Engineer: One aspartate in a loop of the target, a TetR family transcriptional regulator from Mycobacteriaceae, sits cradled by the backbone of an antibody Fv.

The target sequence is: MSARPEPQAAGTRRSQSRPARTTKLSREAIVNAALTFLDREGWDALTINALANQLGTKGPSLYNHVDSLDDLRRTVRMRVIDDIIEMLNTVGAGRTRDDAVSVMASAYRSYAHHHPGRYSAFTRMPFGGTTPSTRLPPERPPDP

The starting Fv is: VH: EVQLVESGGGLVKPGGSLKLSCAASGFTFSKFLMSWVRQTPEKRLEWVAMITRGGGGKYYPDSVKGRFTISRDNAKNTLYLQMSSLRSEDTAMYYCARDDGEDDDYYWGQGTLVTVSA VL: DIQMTQSPASQSASLGESVTITCLASQTIKKWLAWYQQKPGKSPQLLIYAADNLADGVPSRFSGSGSGTKFSFKISSLQAEDFVSYYCQQDYIEIYTFGGGTKLEIK

A model of the two together, with the target as the first chain:
Amino acid sequence: MSARPEPQAAGTRRSQSRPARTTKLSREAIVNAALTFLDREGWDALTINALANQLGTKGPSLYNHVDSLDDLRRTVRMRVIDDIIEMLNTVGAGRTRDDAVSVMASAYRSYAHHHPGRYSAFTRMPFGGTTPSTRLPPERPPDP
Amino acid sequence: EVQLVESGGGLVKPGGSLKLSCAASGFTFSKFLMSWVRQTPEKRLEWVAMITRGGGGKYYPDSVKGRFTISRDNAKNTLYLQMSSLRSEDTAMYYCARDDGEDDDYYWGQGTLVTVSA
Amino acid sequence: DIQMTQSPASQSASLGESVTITCLASQTIKKWLAWYQQKPGKSPQLLIYAADNLADGVPSRFSGSGSGTKFSFKISSLQAEDFVSYYCQQDYIEIYTFGGGTKLEIK
């Protein structure tokens, strides 16, 4: 009893080498992962390291595709804006003006209700005057 | 073939300034993280600056923060390190390094020597 | 900054022996630790990434383990070419930091 053979290491190695490959990082994959992150953790928790952990990688790997945390946040915000605009255009298409406004208002409210983290990216982005974390101090750098 | 050629090293007095350059060729410079790494006479390795592809992120250890500034000119395929308020402990071989991040693979130049001595 | 404490600073050993080098991180770096070999006059060469993955072309006598804050690097069956210097490095956070190095000397 109980002397069943275990699977061979060679078979395990062959299986891992093919299907265990992670999806290569891309700017699009990072933005898609950020949207999922926002649905779970919200806007204020979004950092390079937190997103890298979700993607099973490290922070420097993400910097190959985004230039800073500010760049990531700006890109995610633009994606949310574009998604909302696309949704509004879709639900409003082919309707009278009053009906289109009503349906679009309902769709907007539904979006905010179902994706509060994504909605926060749209509404909570800093307005004007915000200094990106990548800006140099106010001193003029020496010219070459 | 990937080449990283550092220049601008030399002898400087404490409190002085020096600007290092790294000419890159053989790859698309603007698509990589770039770094400066130094090795002291005691053979200690220290990562002293990193810059993201577009220059939006610049990172420094506490030992050089406020004294060193990394920059890049993607049109000229050149990385820079502006060093100021130099100290004797900044004496080292300074390497330019390319970092692809995804494969933990770094390409290092041959280095330029900086000596800080009275 | 994340401090990496590498020990020992030097180690004597004979051909065919095994040696173990340890790195401690001042905070968790998960698995994001690399091990490098540096031959005299050369830049460091990657041996192990993500704590326990051998880089391409690295002999299987090299191995790594650990996660969180404590990491080990082992060379089994030491060869003559292995008596050089070794460094750990965290690459978890954007300013990478190195351990102090270990010089391996033939007894």

How do they meet?

Analyst: Every structure and binding outcome here comes from computation, not measurement. HC and LC mark the binder's heavy and light chains, other residues are the target's, and numbering is sequential along each chain.

That aspartate is Asp67, hydrogen-bonded by HC Thr52 and the CDR-H2 backbone from HC Arg53 to HC Gly57. HC Leu33, HC Thr52 and HC Tyr59 surround Tyr63, while HC Asp104 and LC Asp91 form salt bridges with Lys58. This design is the reference until a variant surpasses it.

Engineer: What happens with HC leucine 33 to glutamate and HC glycine 57 to leucine?

Analyst: Predicted affinity is much lower. The original residues meet Tyr63 and Asp67, but the variant cannot be placed reliably. A charge beside the Tyr63 ring may be costly, though neither replacement is isolated.

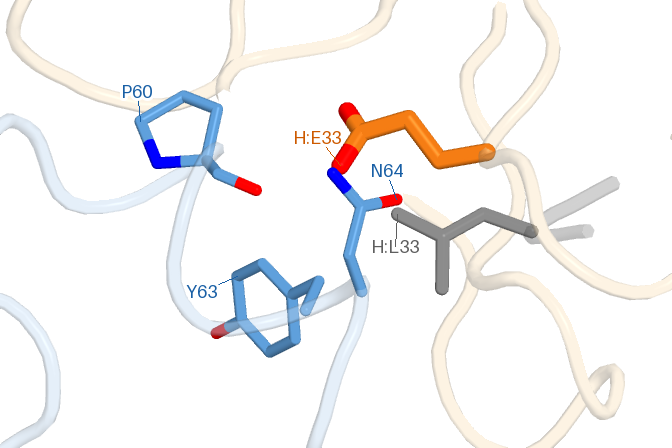
HC leucine 33 to glutamate near Pro60, Tyr63 and Asn64, with the old side chain gray, the new orange and target residues blue. Dashes in these pictures mark polar contacts in a single prediction; the text follows the consensus of the predictions, so the two can differ.

Engineer: And HC threonine 52 to isoleucine with HC tyrosine 59 to leucine?

Analyst: Computed binding goes down sharply. No dependable pose emerges, but both replacements remove hydroxyls, so losing hydrogen bonds to Asp67 and Tyr63 is a plausible cause.

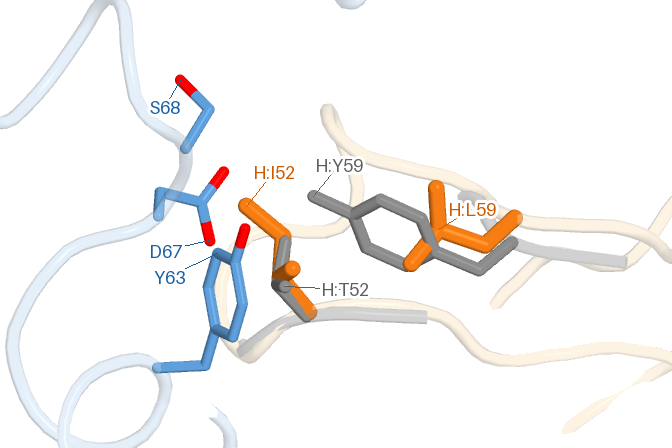
HC threonine 52 to isoleucine and HC tyrosine 59 to leucine, overlaid on the reference pose near Tyr63 and Asp67.

Engineer: What about HC glycine 57 to arginine and LC tyrosine 92 to aspartate?

Analyst: They are predicted to impair binding. HC Gly57 bonds to the Asp67 backbone, while LC Tyr92 only grazes the target. The new arrangement is too uncertain to explain the loss.

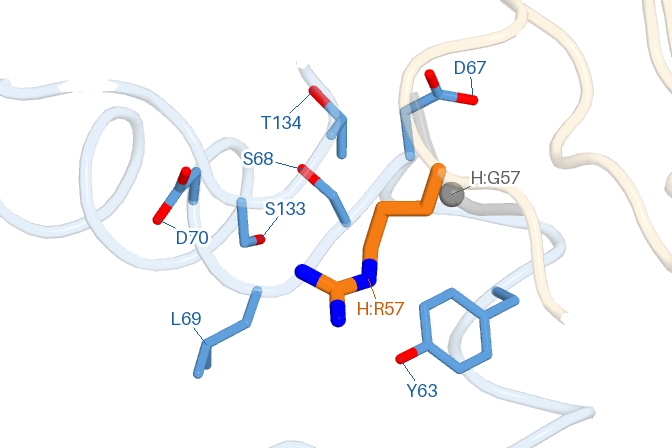
HC glycine 57 to arginine, overlaid on the reference pose near Tyr63, Asp67 and Ser68.

Engineer: HC threonine 52 to arginine with HC glycine 56 to leucine?

Analyst: Predicted affinity is lower. The arginine still meets Tyr63, but the binder shifts, and both positions lose their Asp67 hydrogen bonds, as do HC Arg53 and HC Gly54. The added bulk probably distorts the cradle.

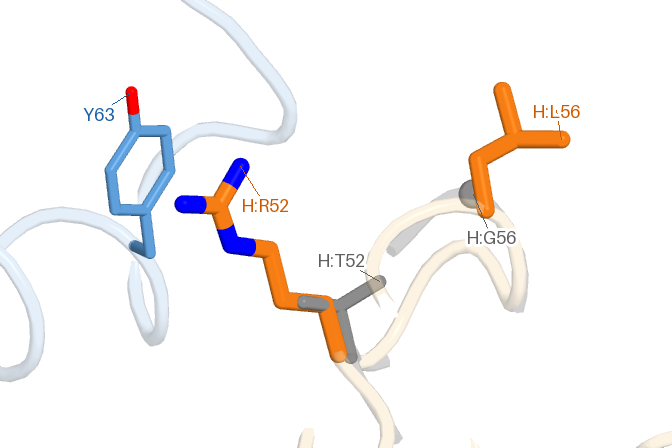
HC threonine 52 to arginine and HC glycine 56 to leucine, with Tyr63.

Engineer: How do HC lysine 58 to tyrosine and LC tryptophan 32 to histidine fare?

Analyst: Computed binding goes down. HC position 58 makes no lasting contact either way. In CDR-L1, tryptophan covers the target's Thr57 and Lys58, whereas the smaller histidine reaches only Lys58. HC Asp103 takes over the HC Asp104 salt bridge, and HC Glu102 loses its His65 bond. Reduced coverage may contribute.

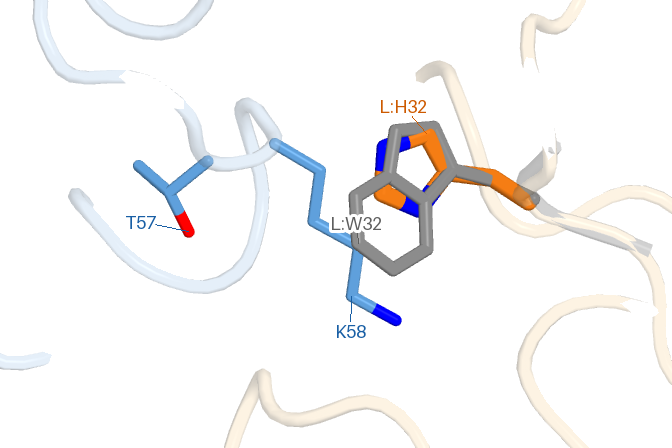
LC tryptophan 32 to histidine beside Thr57 and Lys58.

Engineer: And HC threonine 52 to serine with HC glycine 55 to leucine?

Analyst: This pair is predicted to impair binding. Both original residues bond to Asp67, and the variant's placement is unresolved. Serine keeps a hydroxyl, so the missing methyl or the leucine's bulk may be responsible.

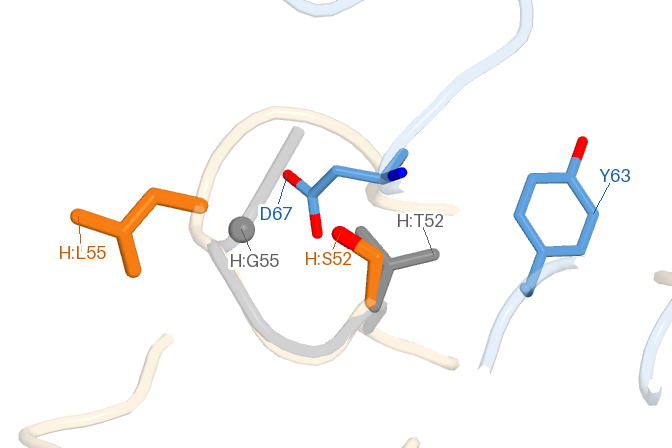
HC threonine 52 to serine and HC glycine 55 to leucine, overlaid on the reference pose near Tyr63 and Asp67.

Engineer: In CDR-L3, what of LC aspartate 91 to leucine and LC tyrosine 96 to tryptophan?

Analyst: Predicted affinity is about the same. Leucine gives up a Lys58 salt bridge, while the larger aromatic ring keeps Pro60 and reaches Tyr63. That packing and new backbone bonds to Gly59 and Ser61 may compensate.

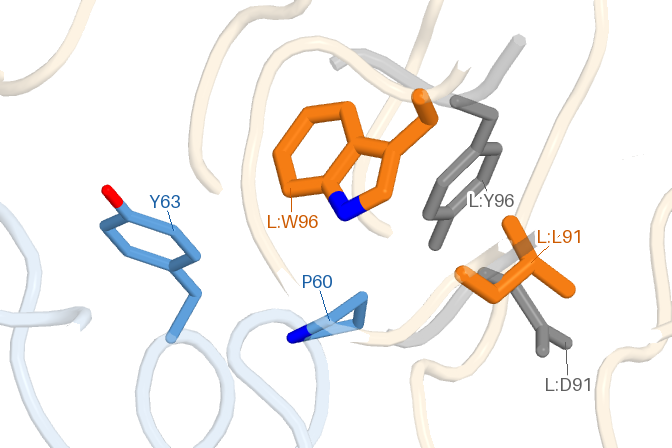
LC aspartate 91 to leucine and LC tyrosine 96 to tryptophan, with Pro60 and Tyr63.

Engineer: HC leucine 33 to histidine with HC glycine 57 to glutamate?

Analyst: Computed binding hardly changes. Histidine keeps the CDR-H1 contact with Tyr63 and adds hydrogen bonds to Asn64 and the Pro60 backbone. Glutamate lies against Tyr63 and Ser68, but the glycine's bond and some other Asp67 contacts disappear. Gains and losses seem to cancel.

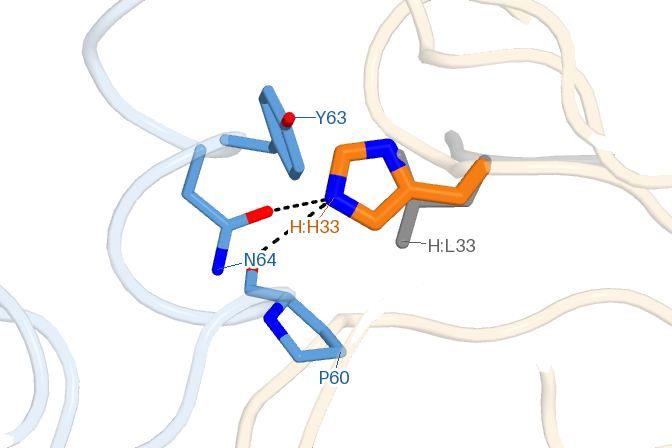
HC leucine 33 to histidine beside Pro60, Tyr63 and Asn64.

Engineer: What about HC glycine 54 to arginine and HC glycine 56 to arginine?

Analyst: Predicted affinity stays roughly level. Both keep their backbone bonds to Asp67 and form salt bridges with Asp71, and HC Arg56 also pairs with Asp67. However, HC Arg54 approaches the target's Arg27, and the His65 bond is lost. Repulsion and that loss may offset the gains.

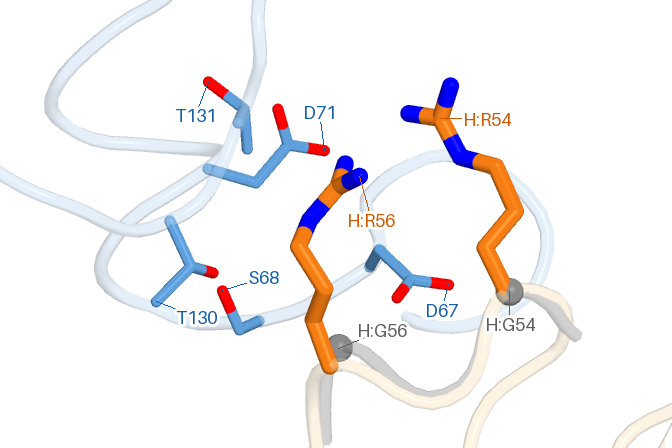
HC glycine 54 to arginine and HC glycine 56 to arginine near Asp67, Ser68 and Asp71.

Engineer: And HC threonine 52 to valine with HC glycine 55 to aspartate?

Analyst: They are predicted to impair binding severely. There is no trustworthy pose, but valine lacks the hydroxyl that bonds to Asp67, and an aspartate within the cradle could repel that same residue.

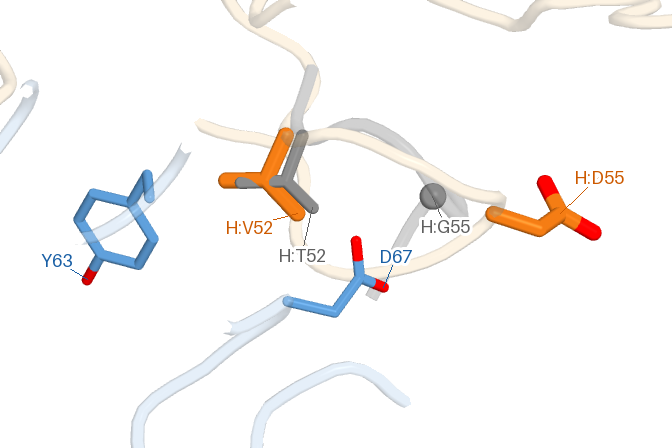
HC threonine 52 to valine and HC glycine 55 to aspartate, overlaid on the reference pose near Tyr63 and Asp67.

Engineer: What about HC aspartate 100 to glutamine and LC tyrosine 92 to leucine?

Analyst: Computed binding goes up, and this variant becomes the reference. Both old residues merely brush the target. Now the CDR-H3 glutamine hydrogen-bonds to Lys58, and the leucine's backbone bonds to that of Gly59. As the binder shifts, LC Ile93 meets Asn49 and HC Gly101 releases Ser61. The new contacts probably outweigh that loss, though neither replacement can be credited alone.

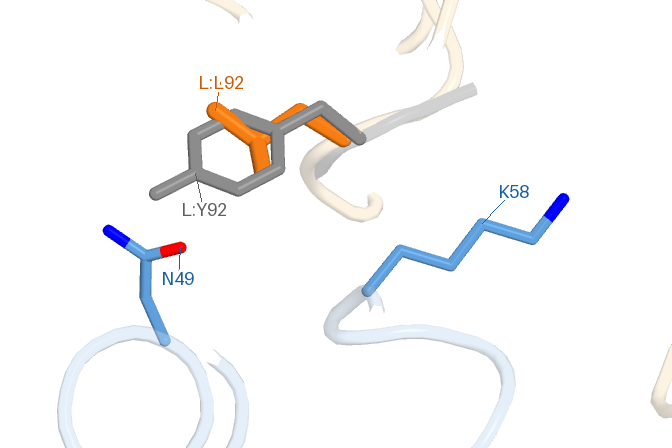
LC tyrosine 92 to leucine near Asn49 and Lys58.

Engineer: From there, HC threonine 52 to valine and HC glycine 101 to histidine?

Analyst: Predicted affinity is lower. HC position 101 only skims Asn64 either way. Valine preserves packing against Tyr63 and Asp67, but threonine's hydrogen bonds vanish, along with neighbouring backbone bonds to Asp67. This suggests the hydroxyl helps organize the loop.

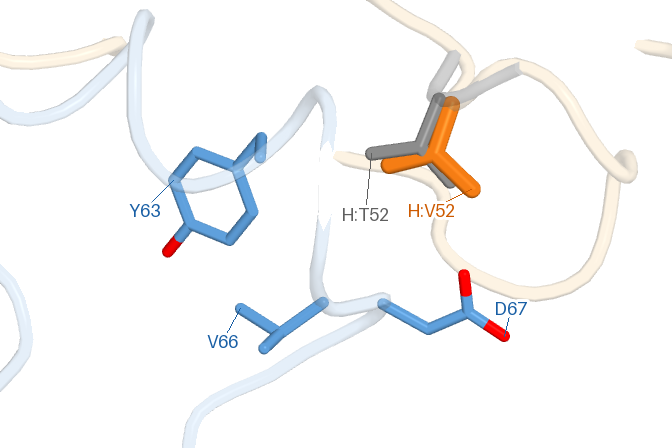
HC threonine 52 to valine beside Tyr63, Val66 and Asp67.

Engineer: HC arginine 53 to serine with LC lysine 31 to phenylalanine?

Analyst: Computed binding goes down steeply. Serine still touches Asn64, but trades arginine's hydrogen bonds to Asn64 and Asp67 for bonds to the Tyr63 backbone. LC position 31 has no persistent contact before or after. The altered CDR-H2 bonding may be the cause.

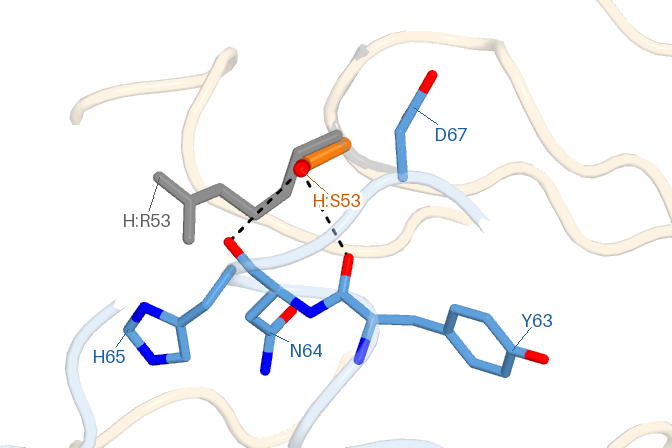
HC arginine 53 to serine near Tyr63, Asn64 and Asp67.

Engineer: How do HC aspartate 99 to tyrosine and LC lysine 30 to leucine fare?

Analyst: Predicted affinity is far lower. Unlike the aspartate, tyrosine bonds to Lys58, but HC Gln100 loses its own bond there. Leucine cannot keep lysine's hydrogen bond to Asn53. An exchange at Lys58 apparently does little to cover the loss.

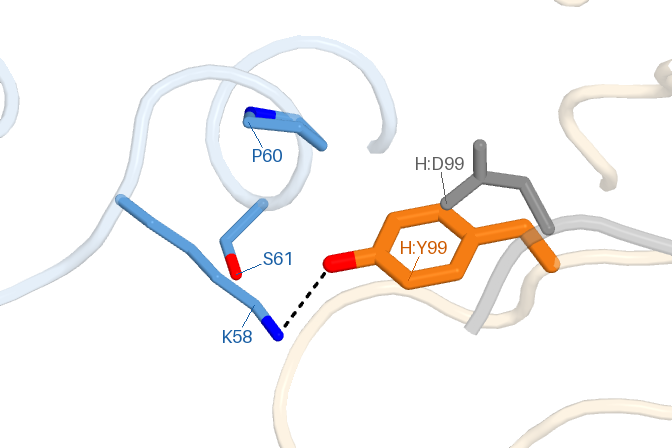
HC aspartate 99 to tyrosine near Lys58, Pro60 and Ser61.

Engineer: And HC aspartate 99 to glutamate with LC isoleucine 93 to leucine?

Analyst: The pair is predicted to impair binding. Neither acid holds a target contact, and leucine meets Asn49 as isoleucine does. The binder shifts, bringing LC Glu94 against Tyr63 and HC Leu33 off Pro60. These contacts do not clearly explain the decline.

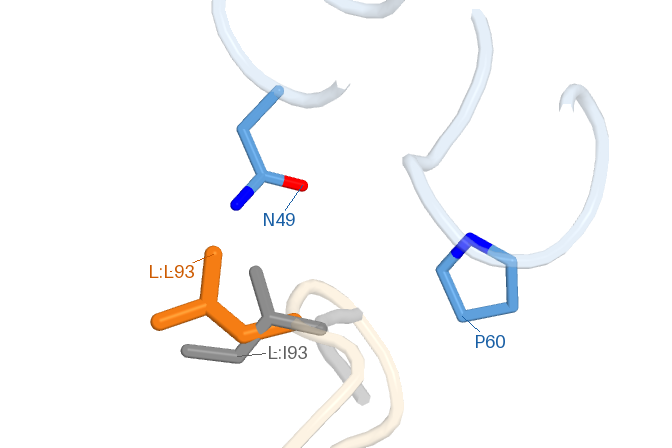
LC isoleucine 93 to leucine near Asn49 and Pro60.

Engineer: HC glycine 56 to alanine with LC isoleucine 93 to threonine?

Analyst: Together they are predicted to improve binding, and both join the reference. Alanine keeps the backbone bond to Asp67 and adds packing against it. Threonine retains the Asn49 contact, while LC Glu94 gains a hydrogen bond to Asn49 and rests against Tyr63. These small side chains seem to refine the fit without moving the binder.

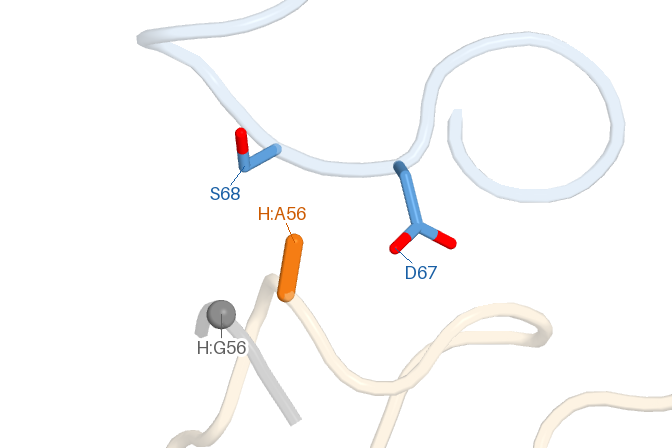
HC glycine 56 to alanine beside Asp67 and Ser68.

Engineer: What about HC arginine 53 to threonine and HC tyrosine 59 to asparagine?

Analyst: Computed binding goes down a long way. Threonine keeps the backbone bond to Asp67 but loses Asn64, and asparagine gives up tyrosine's packing and hydrogen bond with Tyr63. LC Glu94 also loses its Asn49 bond. Both new side chains are probably too short.

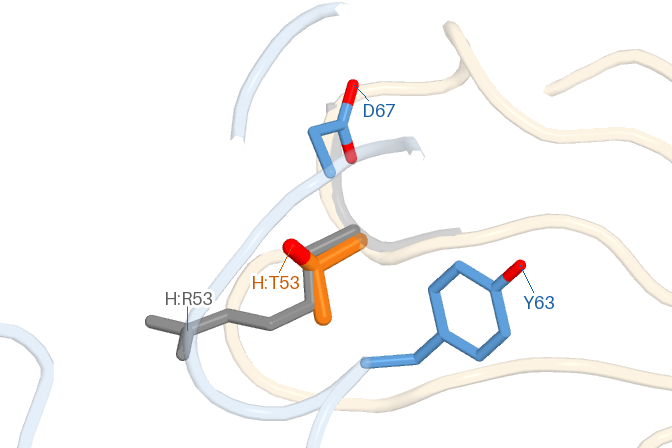
HC arginine 53 to threonine near Tyr63 and Asp67.

Engineer: Which design comes out best overall?

Analyst: It combines HC aspartate 100 to glutamine, LC tyrosine 92 to leucine, HC glycine 56 to alanine and LC isoleucine 93 to threonine. Its predicted affinity is much higher than the starting design's, with moderate confidence in the modelled interface.

Its sequence is: VH: EVQLVESGGGLVKPGGSLKLSCAASGFTFSKFLMSWVRQTPEKRLEWVAMITRGGAGKYYPDSVKGRFTISRDNAKNTLYLQMSSLRSEDTAMYYCARDQGEDDDYYWGQGTLVTVSA VL: DIQMTQSPASQSASLGESVTITCLASQTIKKWLAWYQQKPGKSPQLLIYAADNLADGVPSRFSGSGSGTKFSFKISSLQAEDFVSYYCQQDLTEIYTFGGGTKLEIK

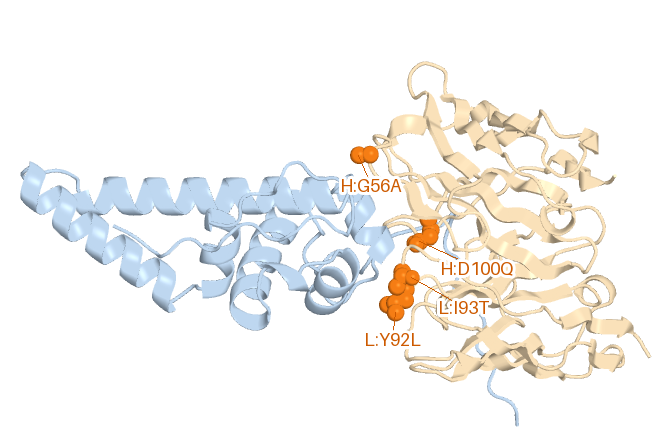
The final complex, with the target pale blue, the binder pale orange and side chains that differ from the start as orange spheres.

Engineer: What does this target want from a binder?

Analyst: The predictions favor a compact backbone cradle around Asp67, with threonine at HC 52, a small residue such as alanine at HC 56, and HC Arg53 reaching Asn64. Around Tyr63 and Pro60, they favor tyrosine at HC 59, leucine or histidine at HC 33, and an aromatic ring at LC 96. Lys58 suits the broad ring of LC Trp32, a nearby acid such as HC Asp104, and glutamine at HC 100. Leucine and threonine at LC 92 and 93 fit beside Gly59 and Asn49, and LC Lys30 offers Asn53 a hydrogen bond.

Because replacements come in pairs, these individual preferences remain inferences. The predictions argue against replacing HC Thr52, putting bulk or negative charge at HC 55, and shortening HC Arg53 or HC Tyr59. Extra salt bridges alone are no assurance of higher predicted affinity.